Target, peptidoglycan binding-like domain-containing protein: MHKFSTVKSGSYGTDVIVLQTVLSLLHYTGKDGKPLTIDGGCGTNTVYAINSFQTSMRAYGYECGTNGVNDGCFGESCWKVLGVVM

Starting binder, a nanobody numbered sequentially along its chain: QVQLVESGGGLVQAGGSLRLSCAASGATKKPLSITWFRQAPGKEREFVAAVRLIRDITTYLPSVKGRFTISRDNAKNTVYLQMSSLKPEDTAVYYCGGSPSLLSRRESDILYWGQGTQVTVSS

Folding the sequences together gives this model.
Amino acid sequence: MHKFSTVKSGSYGTDVIVLQTVLSLLHYTGKDGKPLTIDGGCGTNTVYAINSFQTSMRAYGYECGTNGVNDGCFGESCWKVLGVVM
Amino acid sequence: QVQLVESGGGLVQAGGSLRLSCAASGATKKPLSITWFRQAPGKEREFVAAVRLIRDITTYLPSVKGRFTISRDNAKNTVYLQMSSLKPEDTAVYYCGGSPSLLSRRESDILYWGQGTQVTVSS
């Protein structure tokens, strides 16, 4: 079973590609309002989308992020929430 | 615990319109999608339309696309199914179901069901 790593600013690799793909499928965007570039690098647009996801989930009662606050980090709690909501 | 209550059903002539409501209340974990199903006598329950409550993505059964429209009022936690150009074959009990899924419209993913509202379309 693949264990996903925490994706945060500066993260690179396959887990970032997976996250960018899923967030794009769920219609989350970058800061520019456009679909994420699926390039495996977690830059400003990917962090923006992570924060948007955390905000959306918290508004509906799905805890994601650190202590209910957007932290720009897609860690274990966020991966678990994603698995519930996919 | 989320509670869903349908309303707005009734008897209408073919070609007519009805607006169904699915009002949600309760629970700290809200459904992330609302799906309308219908069940005609002697038939299996079938998917009609769904809405994802984040960024309002809608999906429709092909036979109702263009005739039925989902909308919602977030202040009232209510999802509407506007049904137009109704046909006798639309006669069914209509159910709304709530799911934590952002993508699924499958009946098996529904955690919360309303009681149903009867829609009868006379020829």
């Amino acid at each position: 079973m693949h264990k996903f790593s925490t994706v945060k600013s500066g993260s690179y690799g396959t887990d970032v590609i997976v996250l960018q793909t899923v967030l794009s499928l769920l219609h989350y965007t970058g800061k520019d309002g456009k679909p994420l570039t699926i390039d495996g690098g977690c830059g400003t647009n990917t962090v923006y989308a992570i924060n948007s996801f955390q905000t959306s989930m918290r508004a509906y009662g799905y805890e994601c992020g650190t202590n209910g606050v957007n932290d720009g980090c897609f860690g274990e709690s966020c991966w678990k929430v994603l698995g519930v909501v996919m | 615990q989320v509670q869903l209550v349908e309303s707005g059903g009734g008897l209408v002539q073919a070609g007519g319109s009805l607006r169904l409501s699915c009002a949600a209340s309760g629970a700290t974990k809200k459904p992330l999608s609302i799906t309308w199903f219908r069940q005609a006598p002697g038939k299996e329950r079938e998917f009609v339309a769904a809405v994802r409550l984040i960024r309002d993505i809608t999906t429709y059964l092909p036979s109702v696309k263009g005739r039925f429209t989902i909308s919602r009022d977030n202040a009232k936690n209510t999802v509407y199914l506007q049904m137009s150009s109704l046909k006798p074959e639309d006669t069914a009990v209509y159910y709304c179901g709530g799911s934590p899924s952002l993508l699924s419209r499958r009946e098996s993913d529904i955690l919360y069901w309303g009681q149903g509202t009867q829609v009868t379309v006379s020829s």

All structures and binding outcomes here are computed predictions, and none has been measured.

## Variant 1: p.Arg52Ser

Binding after p.Arg52Ser is predicted to be weaker than in the starting design. Arg52, in the binder's CDR2, hydrogen-bonds to the backbone of target Leu26, and serine is probably too short to do the same. The variant has no reliable pose in which to check this. The starting design remains the incumbent.

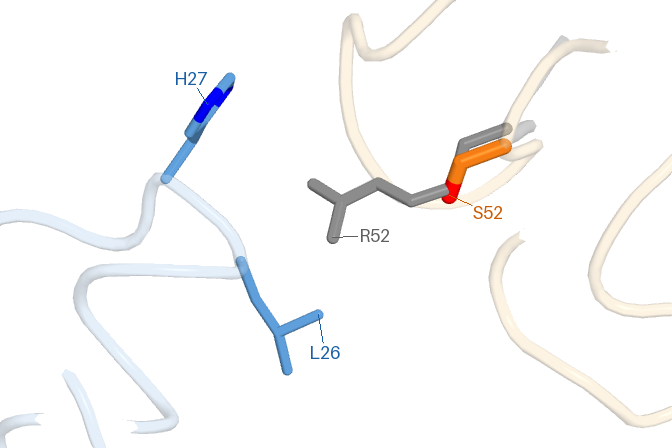
Edit p.Arg52Ser near target Leu26 and His27, with the old side chain gray, the new one orange and target residues blue. Throughout, dashed lines are the polar contacts of just the one model drawn; the text goes by what most predictions agree on, which may be fewer bonds.

## Variant 2: p.Arg55Gly/p.Pro100His

It would seem from the model that p.Arg55Gly/p.Pro100His leaves affinity for the target higher. In CDR2, Arg55 rests on target His27 and hydrogen-bonds to its backbone, whereas Gly55 bonds to His27 through its own backbone. In CDR3, His100 keeps proline's packing against target Tyr62 and adds a hydrogen bond to it, which proline's side chain cannot make. Binder Ile57 and Leu103 also gain contact with target Leu25 and Val22, respectively. Neither edit can be credited separately, and both go into the new incumbent.

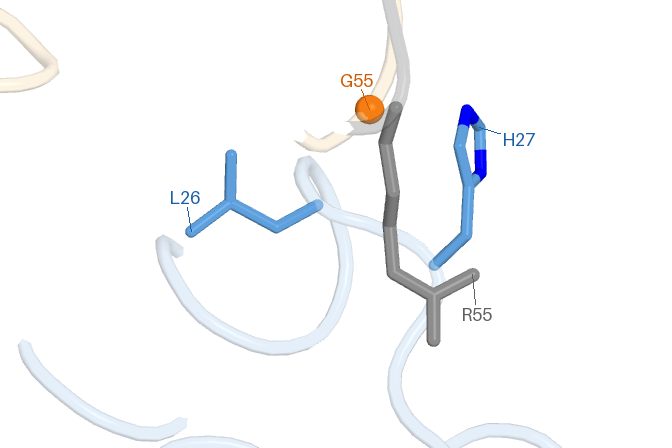
Edit p.Arg55Gly near target Leu26 and His27, with the old binder superimposed on the new pose.

## Variant 3: p.Lys30Tyr/p.Ile54Pro

The binder bearing p.Lys30Tyr/p.Ile54Pro is predicted to stick to the target far worse than the incumbent. Lys30 in CDR1 lies against target Tyr60 and uses its backbone to hydrogen-bond with Tyr60 and Tyr62. Ile54 in CDR2 covers target Tyr28, Met57 and Tyr60. A bulky ring could disturb the first set of contacts and a rigid proline the second, but the variant cannot be placed with confidence and either edit may be responsible. Both are dropped.

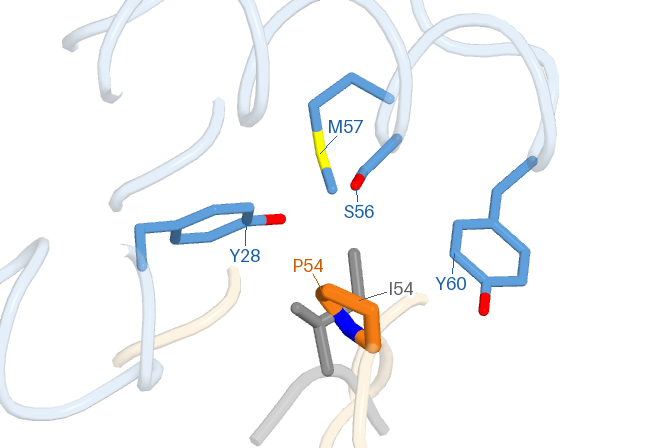
Edit p.Ile54Pro with target Tyr28, Ser56, Met57 and Tyr60.

## Variant 4: p.Ile57Arg/p.Ser104Thr

In our computational screen, p.Ile57Arg/p.Ser104Thr is predicted to weaken binding greatly. Ile57 in CDR2 sits on target Leu25 and Leu26, a nonpolar helical surface that would plausibly suit a charged arginine poorly. Ser104 in CDR3 only grazes target Gly83. No dependable pose emerges, and the two effects cannot be separated. The incumbent stands.

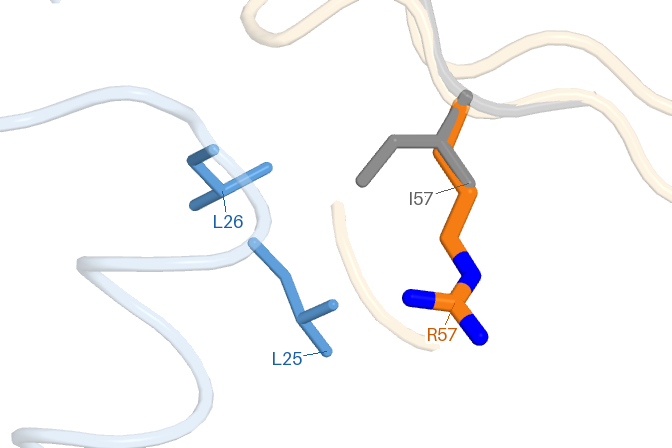
Edit p.Ile57Arg near target Leu25 and Leu26, with the variant superimposed on the earlier pose.

## Variant 5: p.Ile57Phe

Binding after p.Ile57Phe is expected to be weaker. Isoleucine touches both Leu25 and Leu26 of the target, while phenylalanine keeps only Leu25. A new hydrogen bond from binder Ser101 to the backbone of target Gly83 does not make up the difference. Both side chains are hydrophobic, so shape may be what counts here. Ile57 stays.

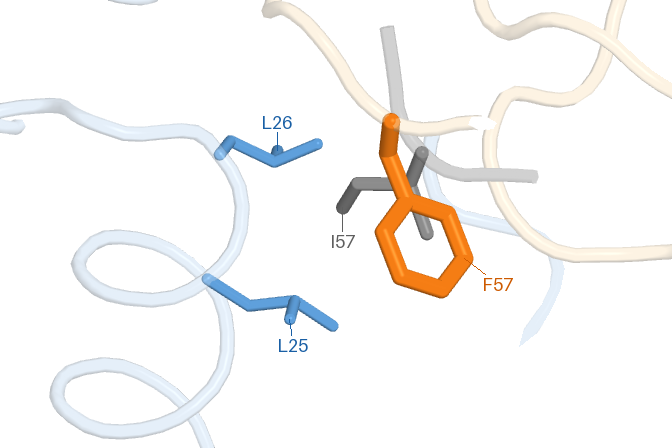
Edit p.Ile57Phe beside target Leu25 and Leu26.

## Variant 6: p.Pro31Asp/p.Arg106Tyr

It would seem that p.Pro31Asp/p.Arg106Tyr leaves predicted affinity much lower. Both original residues are peripheral: Pro31 in CDR1 brushes target Tyr60 and Tyr62, and Arg106 in CDR3 brushes target Val85. Such light contacts do not explain the result, and the variant's pose is too uncertain to read. Losing the proline might loosen CDR1, though that edit is not isolated. Neither is kept.

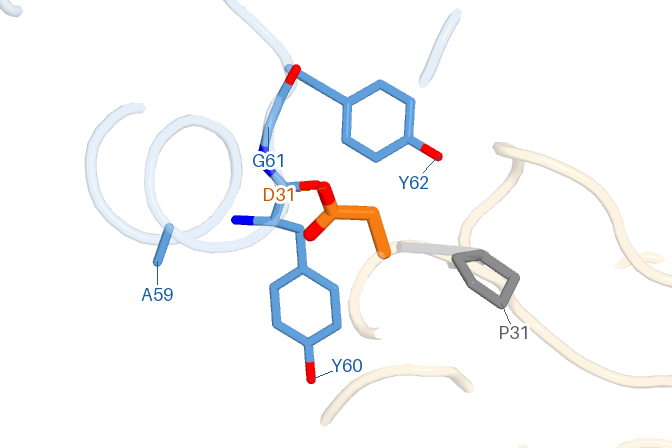
Edit p.Pro31Asp near target Ala59 to Tyr62, with the variant superimposed on the earlier pose.

## Variant 7: p.Leu103Arg

The binder bearing p.Leu103Arg sticks to the target worse than the incumbent in the model. Leu103 in CDR3 nestles against target Val22 and Leu82 and shares a backbone hydrogen bond with Leu82. Arginine gives these up to lie against target Gly83 and bond to its backbone. A polar contact with this loop appears to be a poor exchange for hydrophobic packing on the helices. The edit is dropped.

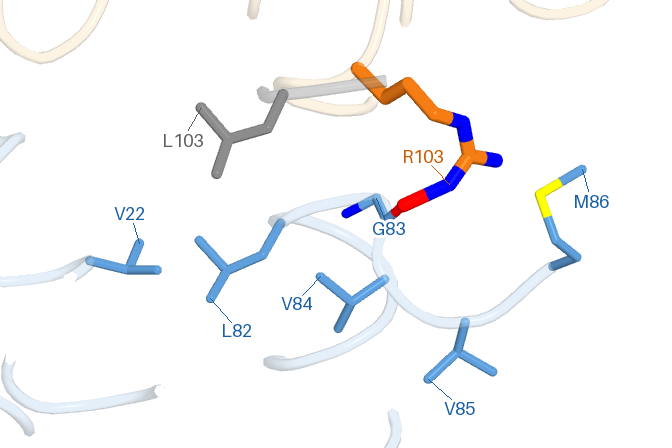
Edit p.Leu103Arg with target Val22 and Leu82 to Met86.

## Variant 8: p.Leu103Phe

In our computational screen, p.Leu103Phe is predicted to strengthen binding. Phenylalanine preserves leucine's packing on target Val22 and Leu82 and the backbone bond to Leu82, and it also reaches target Leu26. Nearby, binder Ser101 gains contact with target Val81, and binder Leu102 gains a backbone hydrogen bond with Leu82. The larger ring probably fills this nonpolar site more completely and helps seat CDR3. This variant becomes the incumbent.

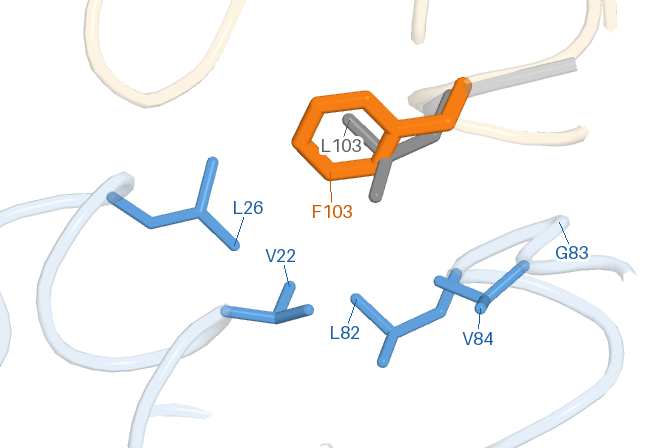
Edit p.Leu103Phe among target Val22, Leu26, Leu82, Gly83 and Val84.

## Variant 9: p.Gly55Leu

Binding after p.Gly55Leu is computed to be far weaker. Leucine packs against target Leu26 and His27 but lacks glycine's backbone hydrogen bond to His27. Other contacts vanish too: binder Lys29 leaves target Gly61, Ile54 leaves Tyr28, and Ile57 leaves Leu25. The original arginine also had a hydrogen bond with His27, so the trouble may be a branched, nonpolar side chain that shifts the loop, more than size itself. Gly55 stays.

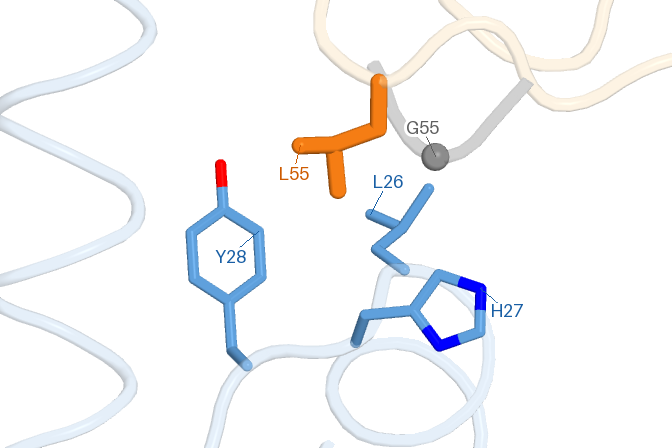
Edit p.Gly55Leu next to target Leu26, His27 and Tyr28.

## Variant 10: p.Leu53Ala

It would seem that p.Leu53Ala leaves modelled affinity higher. Leu53 in CDR2 packs against target Tyr60 and hydrogen-bonds to it through the backbone. Alanine retains the packing without the bond, so the contacts do not explain the gain. A smaller side chain may ease crowding around Tyr60, which several binder residues share. The edit is carried into the new incumbent.

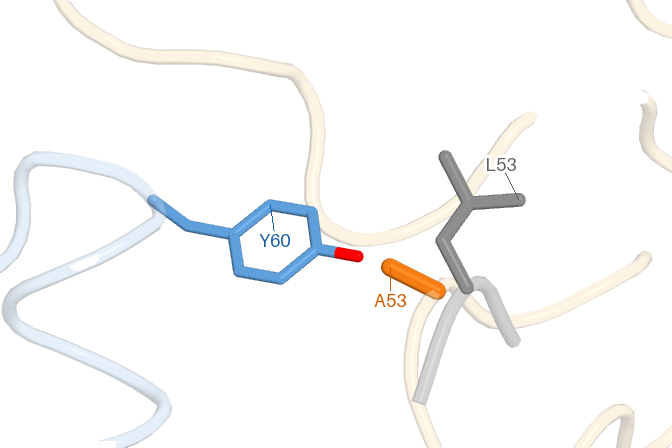
Edit p.Leu53Ala beside target Tyr60.

## Variant 11: p.Leu102His

The binder bearing p.Leu102His is expected to stick to the target far worse than the incumbent. Leu102 in CDR3 lies against target Phe53 and Leu82 and now pairs its backbone with that of Val81. Histidine keeps all of this, adds contact with target Met57 and makes a further hydrogen bond to the Val81 backbone. Contacts alone therefore do not account for the loss. A likely cost is stripping water from a polar imidazole in hydrophobic surroundings. Leu102 stays.

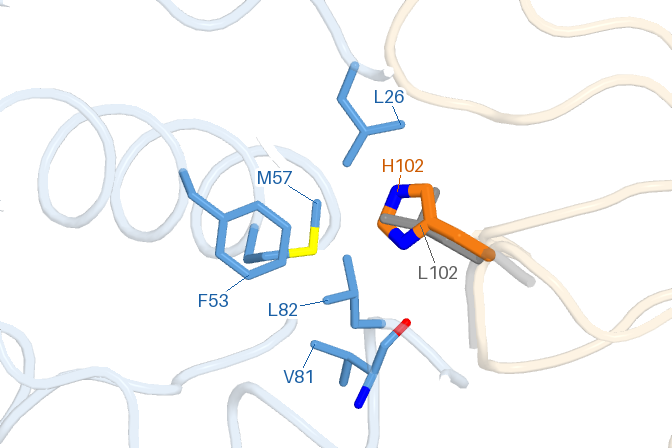
Edit p.Leu102His among target Leu26, Phe53, Met57, Val81 and Leu82.

## Variant 12: p.Ile57Phe

In our computational screen, p.Ile57Phe, repeated on the present incumbent, is predicted to weaken binding. Isoleucine here rests on target Leu25, whereas phenylalanine holds no consistent contact with the target. Together with variant 5, this suggests that the flat ring fits this spot less well than a compact aliphatic side chain. The edit is dropped.

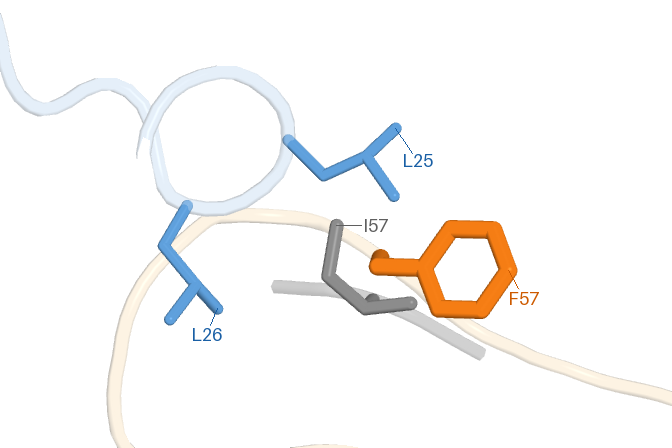
Edit p.Ile57Phe near target Leu25 and Leu26.

## Variant 13: p.Lys29Phe/p.Phe103Asn

Binding after p.Lys29Phe/p.Phe103Asn is predicted to be much weaker. Lys29 in CDR1 lies along target Gly61 and Tyr62. Phe103 now packs against target Val22, Leu25, Leu26 and Leu82, a surface that a small, polar asparagine seems unlikely to cover. The model finds no trustworthy pose, and this pair cannot show how much each edit costs. Neither is kept.

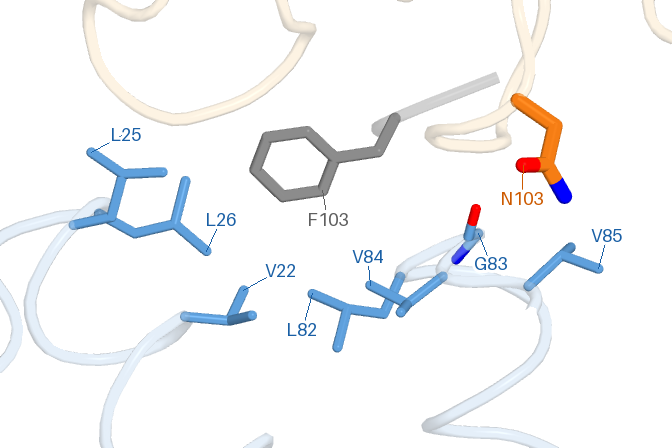
Edit p.Phe103Asn near target Val22, Leu25, Leu26 and Leu82 to Val85, with the variant superimposed on the earlier pose.

## Variant 14: p.Arg52Thr/p.Leu102His

It would seem that p.Arg52Thr/p.Leu102His leaves computed affinity far lower. Binder Arg52 no longer has a persistent target contact, while Leu102 still rests on target Phe53 and Leu82. The variant cannot be positioned reliably. His102 alone causes a large predicted loss in variant 11, so little can be concluded about Thr52. The incumbent stands.

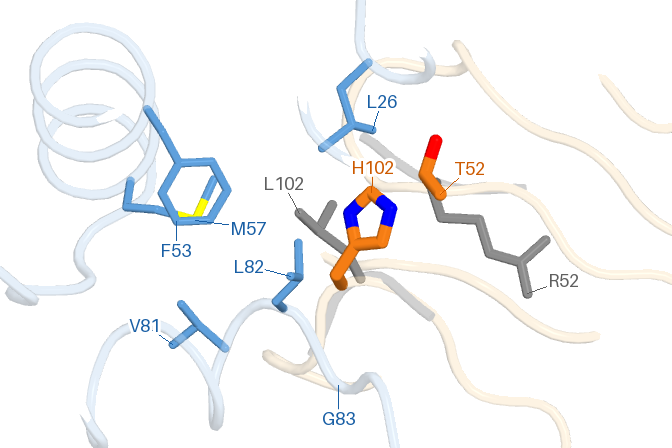
Edits p.Arg52Thr/p.Leu102His with target Leu26, Phe53, Met57 and Val81 to Gly83, the variant superimposed on the earlier pose.

## Variant 15: p.Leu102His/p.Leu111Asp

The binder bearing p.Leu102His/p.Leu111Asp is modelled as sticking to the target worse than the incumbent. His102 keeps target Leu82 and the backbone bond to Val81 but exchanges Phe53 for Leu26, and binder Ser101 loses its contact with Val81. CDR3 position 111 makes no lasting target contact as either leucine or aspartate, so the contacts leave unexplained why the loss is milder than with His102 alone. Both edits are dropped.

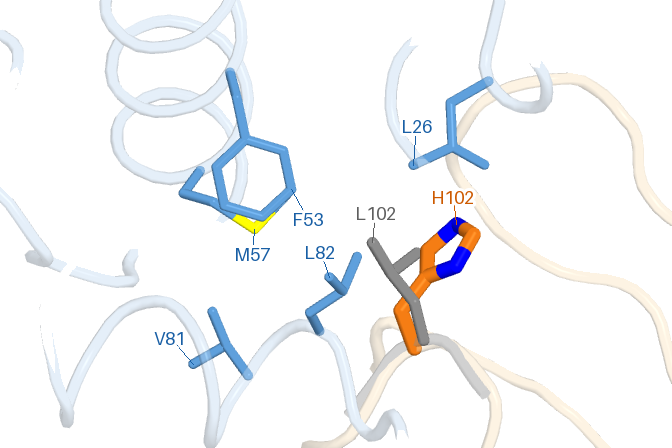
Edit p.Leu102His with target Leu26, Phe53, Met57, Val81 and Leu82.

## Variant 16: p.Ile57Phe/p.Leu102His

In our computational screen, p.Ile57Phe/p.Leu102His is predicted to weaken binding sharply. Phe57 touches target Leu25, as isoleucine does. His102 retains target Leu82 and the Val81 backbone bond but loses Phe53. Binder Ser101 trades its packing on Val81 for a hydrogen bond to the backbone of target Lys80. Each edit is unfavorable alone, and combining them rescues neither. The incumbent is unchanged.

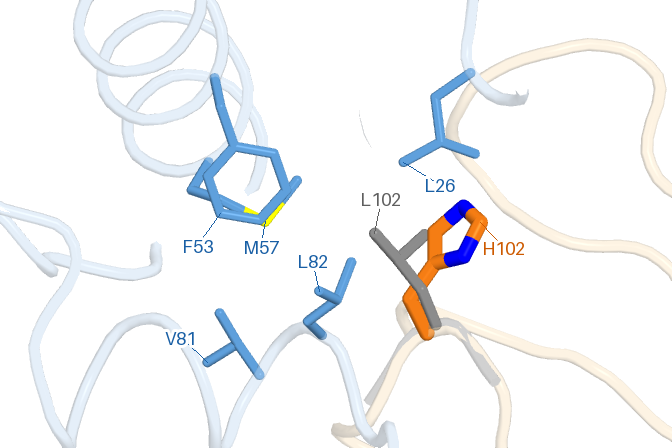
Edit p.Leu102His shown against target Leu26, Phe53, Met57, Val81 and Leu82.

## Variant 17: p.Phe103Thr/p.Ser104Leu

Binding after p.Phe103Thr/p.Ser104Leu is expected to be far weaker. Thr103 only skims target Leu82 and Gly83, without phenylalanine's hydrophobic packing or its backbone bond to Leu82. Leu104 has no stable contact where serine grazed Gly83, and binder Ser101 comes away from target Val81. The vacated site at 103 is a plausible cause, although the edits are not separated. Neither is carried forward.

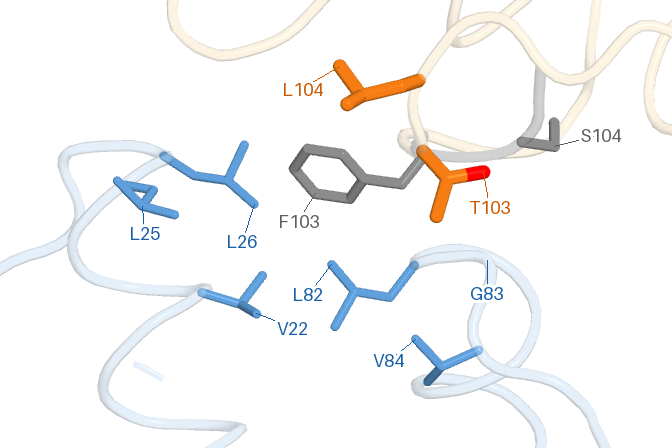
Edits p.Phe103Thr/p.Ser104Leu with target Val22, Leu25, Leu26 and Leu82 to Val84.

## Variant 18: p.Phe103Asn

It would seem that p.Phe103Asn alone leaves predicted affinity much lower. Like arginine in variant 7, asparagine lies against target Gly83 and hydrogen-bonds to its backbone. The packing on target Val22, Leu25, Leu26 and Leu82 is gone, as are the backbone bond to Leu82 and binder Ser101's contact with Val81. This supports the view that the site needs nonpolar bulk, and the edit could by itself account for the large loss in variant 13. Phe103 stays.

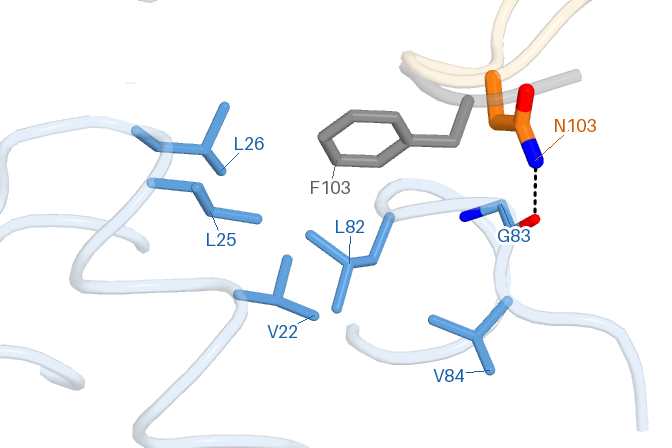
Edit p.Phe103Asn with target Val22, Leu25, Leu26 and Leu82 to Val84.

## Variant 19: p.Lys29Ser

The binder bearing p.Lys29Ser is predicted to stick to the target far worse than the incumbent. Lysine packs along target Gly61 and Tyr62, while serine makes only faint contact with Tyr60. Lysine's long hydrocarbon stem probably provides a reach that serine lacks. The edit is dropped.

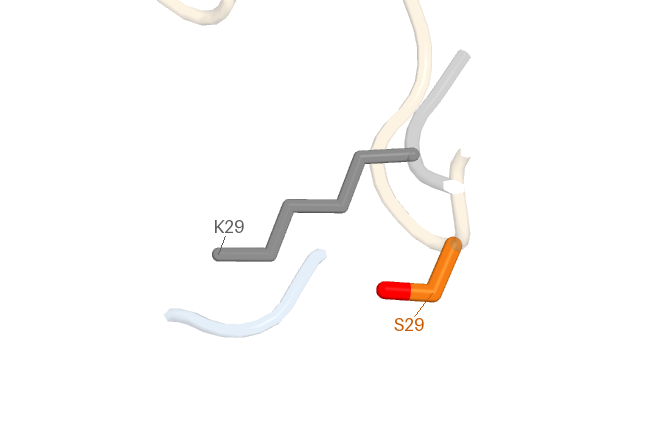
Edit p.Lys29Ser, with the old binder superimposed on the new pose and no target residue near enough to draw.

## The resulting design

The best design overall is variant 10, carrying p.Leu53Ala/p.Arg55Gly/p.Pro100His/p.Leu103Phe. It is predicted to bind far better than the starting design, and its interface is modelled with confidence.

Final sequence: QVQLVESGGGLVQAGGSLRLSCAASGATKKPLSITWFRQAPGKEREFVAAVRAIGDITTYLPSVKGRFTISRDNAKNTVYLQMSSLKPEDTAVYYCGGSHSLFSRRESDILYWGQGTQVTVSS

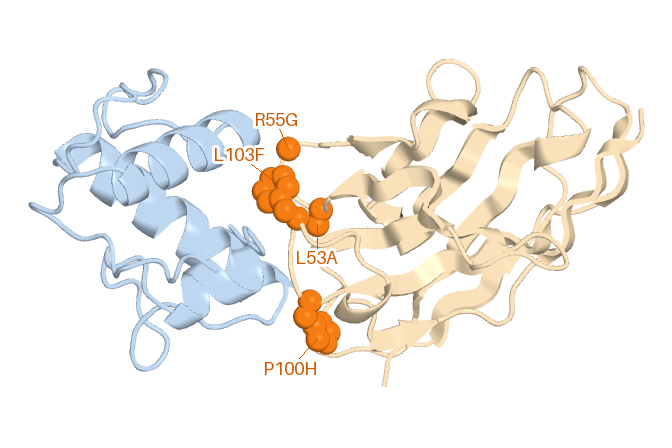
The whole final complex, with the target pale blue, the binder pale orange and side chains that differ from the start as orange spheres.

## What the target wants

The predictions favor hydrophobic CDR3 side chains on the target's nonpolar helices. Phenylalanine is the best residue tried at binder position 103, covering target Val22, Leu25, Leu26 and Leu82. Leucine suits 102, against target Phe53 and Leu82. Backbone hydrogen bonds from these two residues to target Leu82 and Val81 complete the fit, with binder Ser101 resting on Val81.

The other focus is target Tyr60 and Tyr62. In CDR1, the favored arrangement has a long Lys29 reaching target Gly61 and Tyr62, Lys30 bonding through its backbone to both tyrosines, and hydrophobic Leu32 covering them along with Met57 and Val81. Binder His100 packs against Tyr62 and hydrogen-bonds to it, though its benefit is seen only together with Gly55. In CDR2, the predictions prefer a small alanine at 53 and isoleucine at 57, against target Tyr60 and Leu25 respectively. They also retain Ile54, which spans target Leu26, Tyr28, Met57 and Tyr60.

The predictions argue against polar or charged residues at binder position 103, histidine at 102, phenylalanine at 57, leucine at 55 and serine at 29 or, in the starting design, at 52. Above all, they favor keeping the hydrophobic patch covered by well-fitting nonpolar side chains over exchanging that packing for new hydrogen bonds.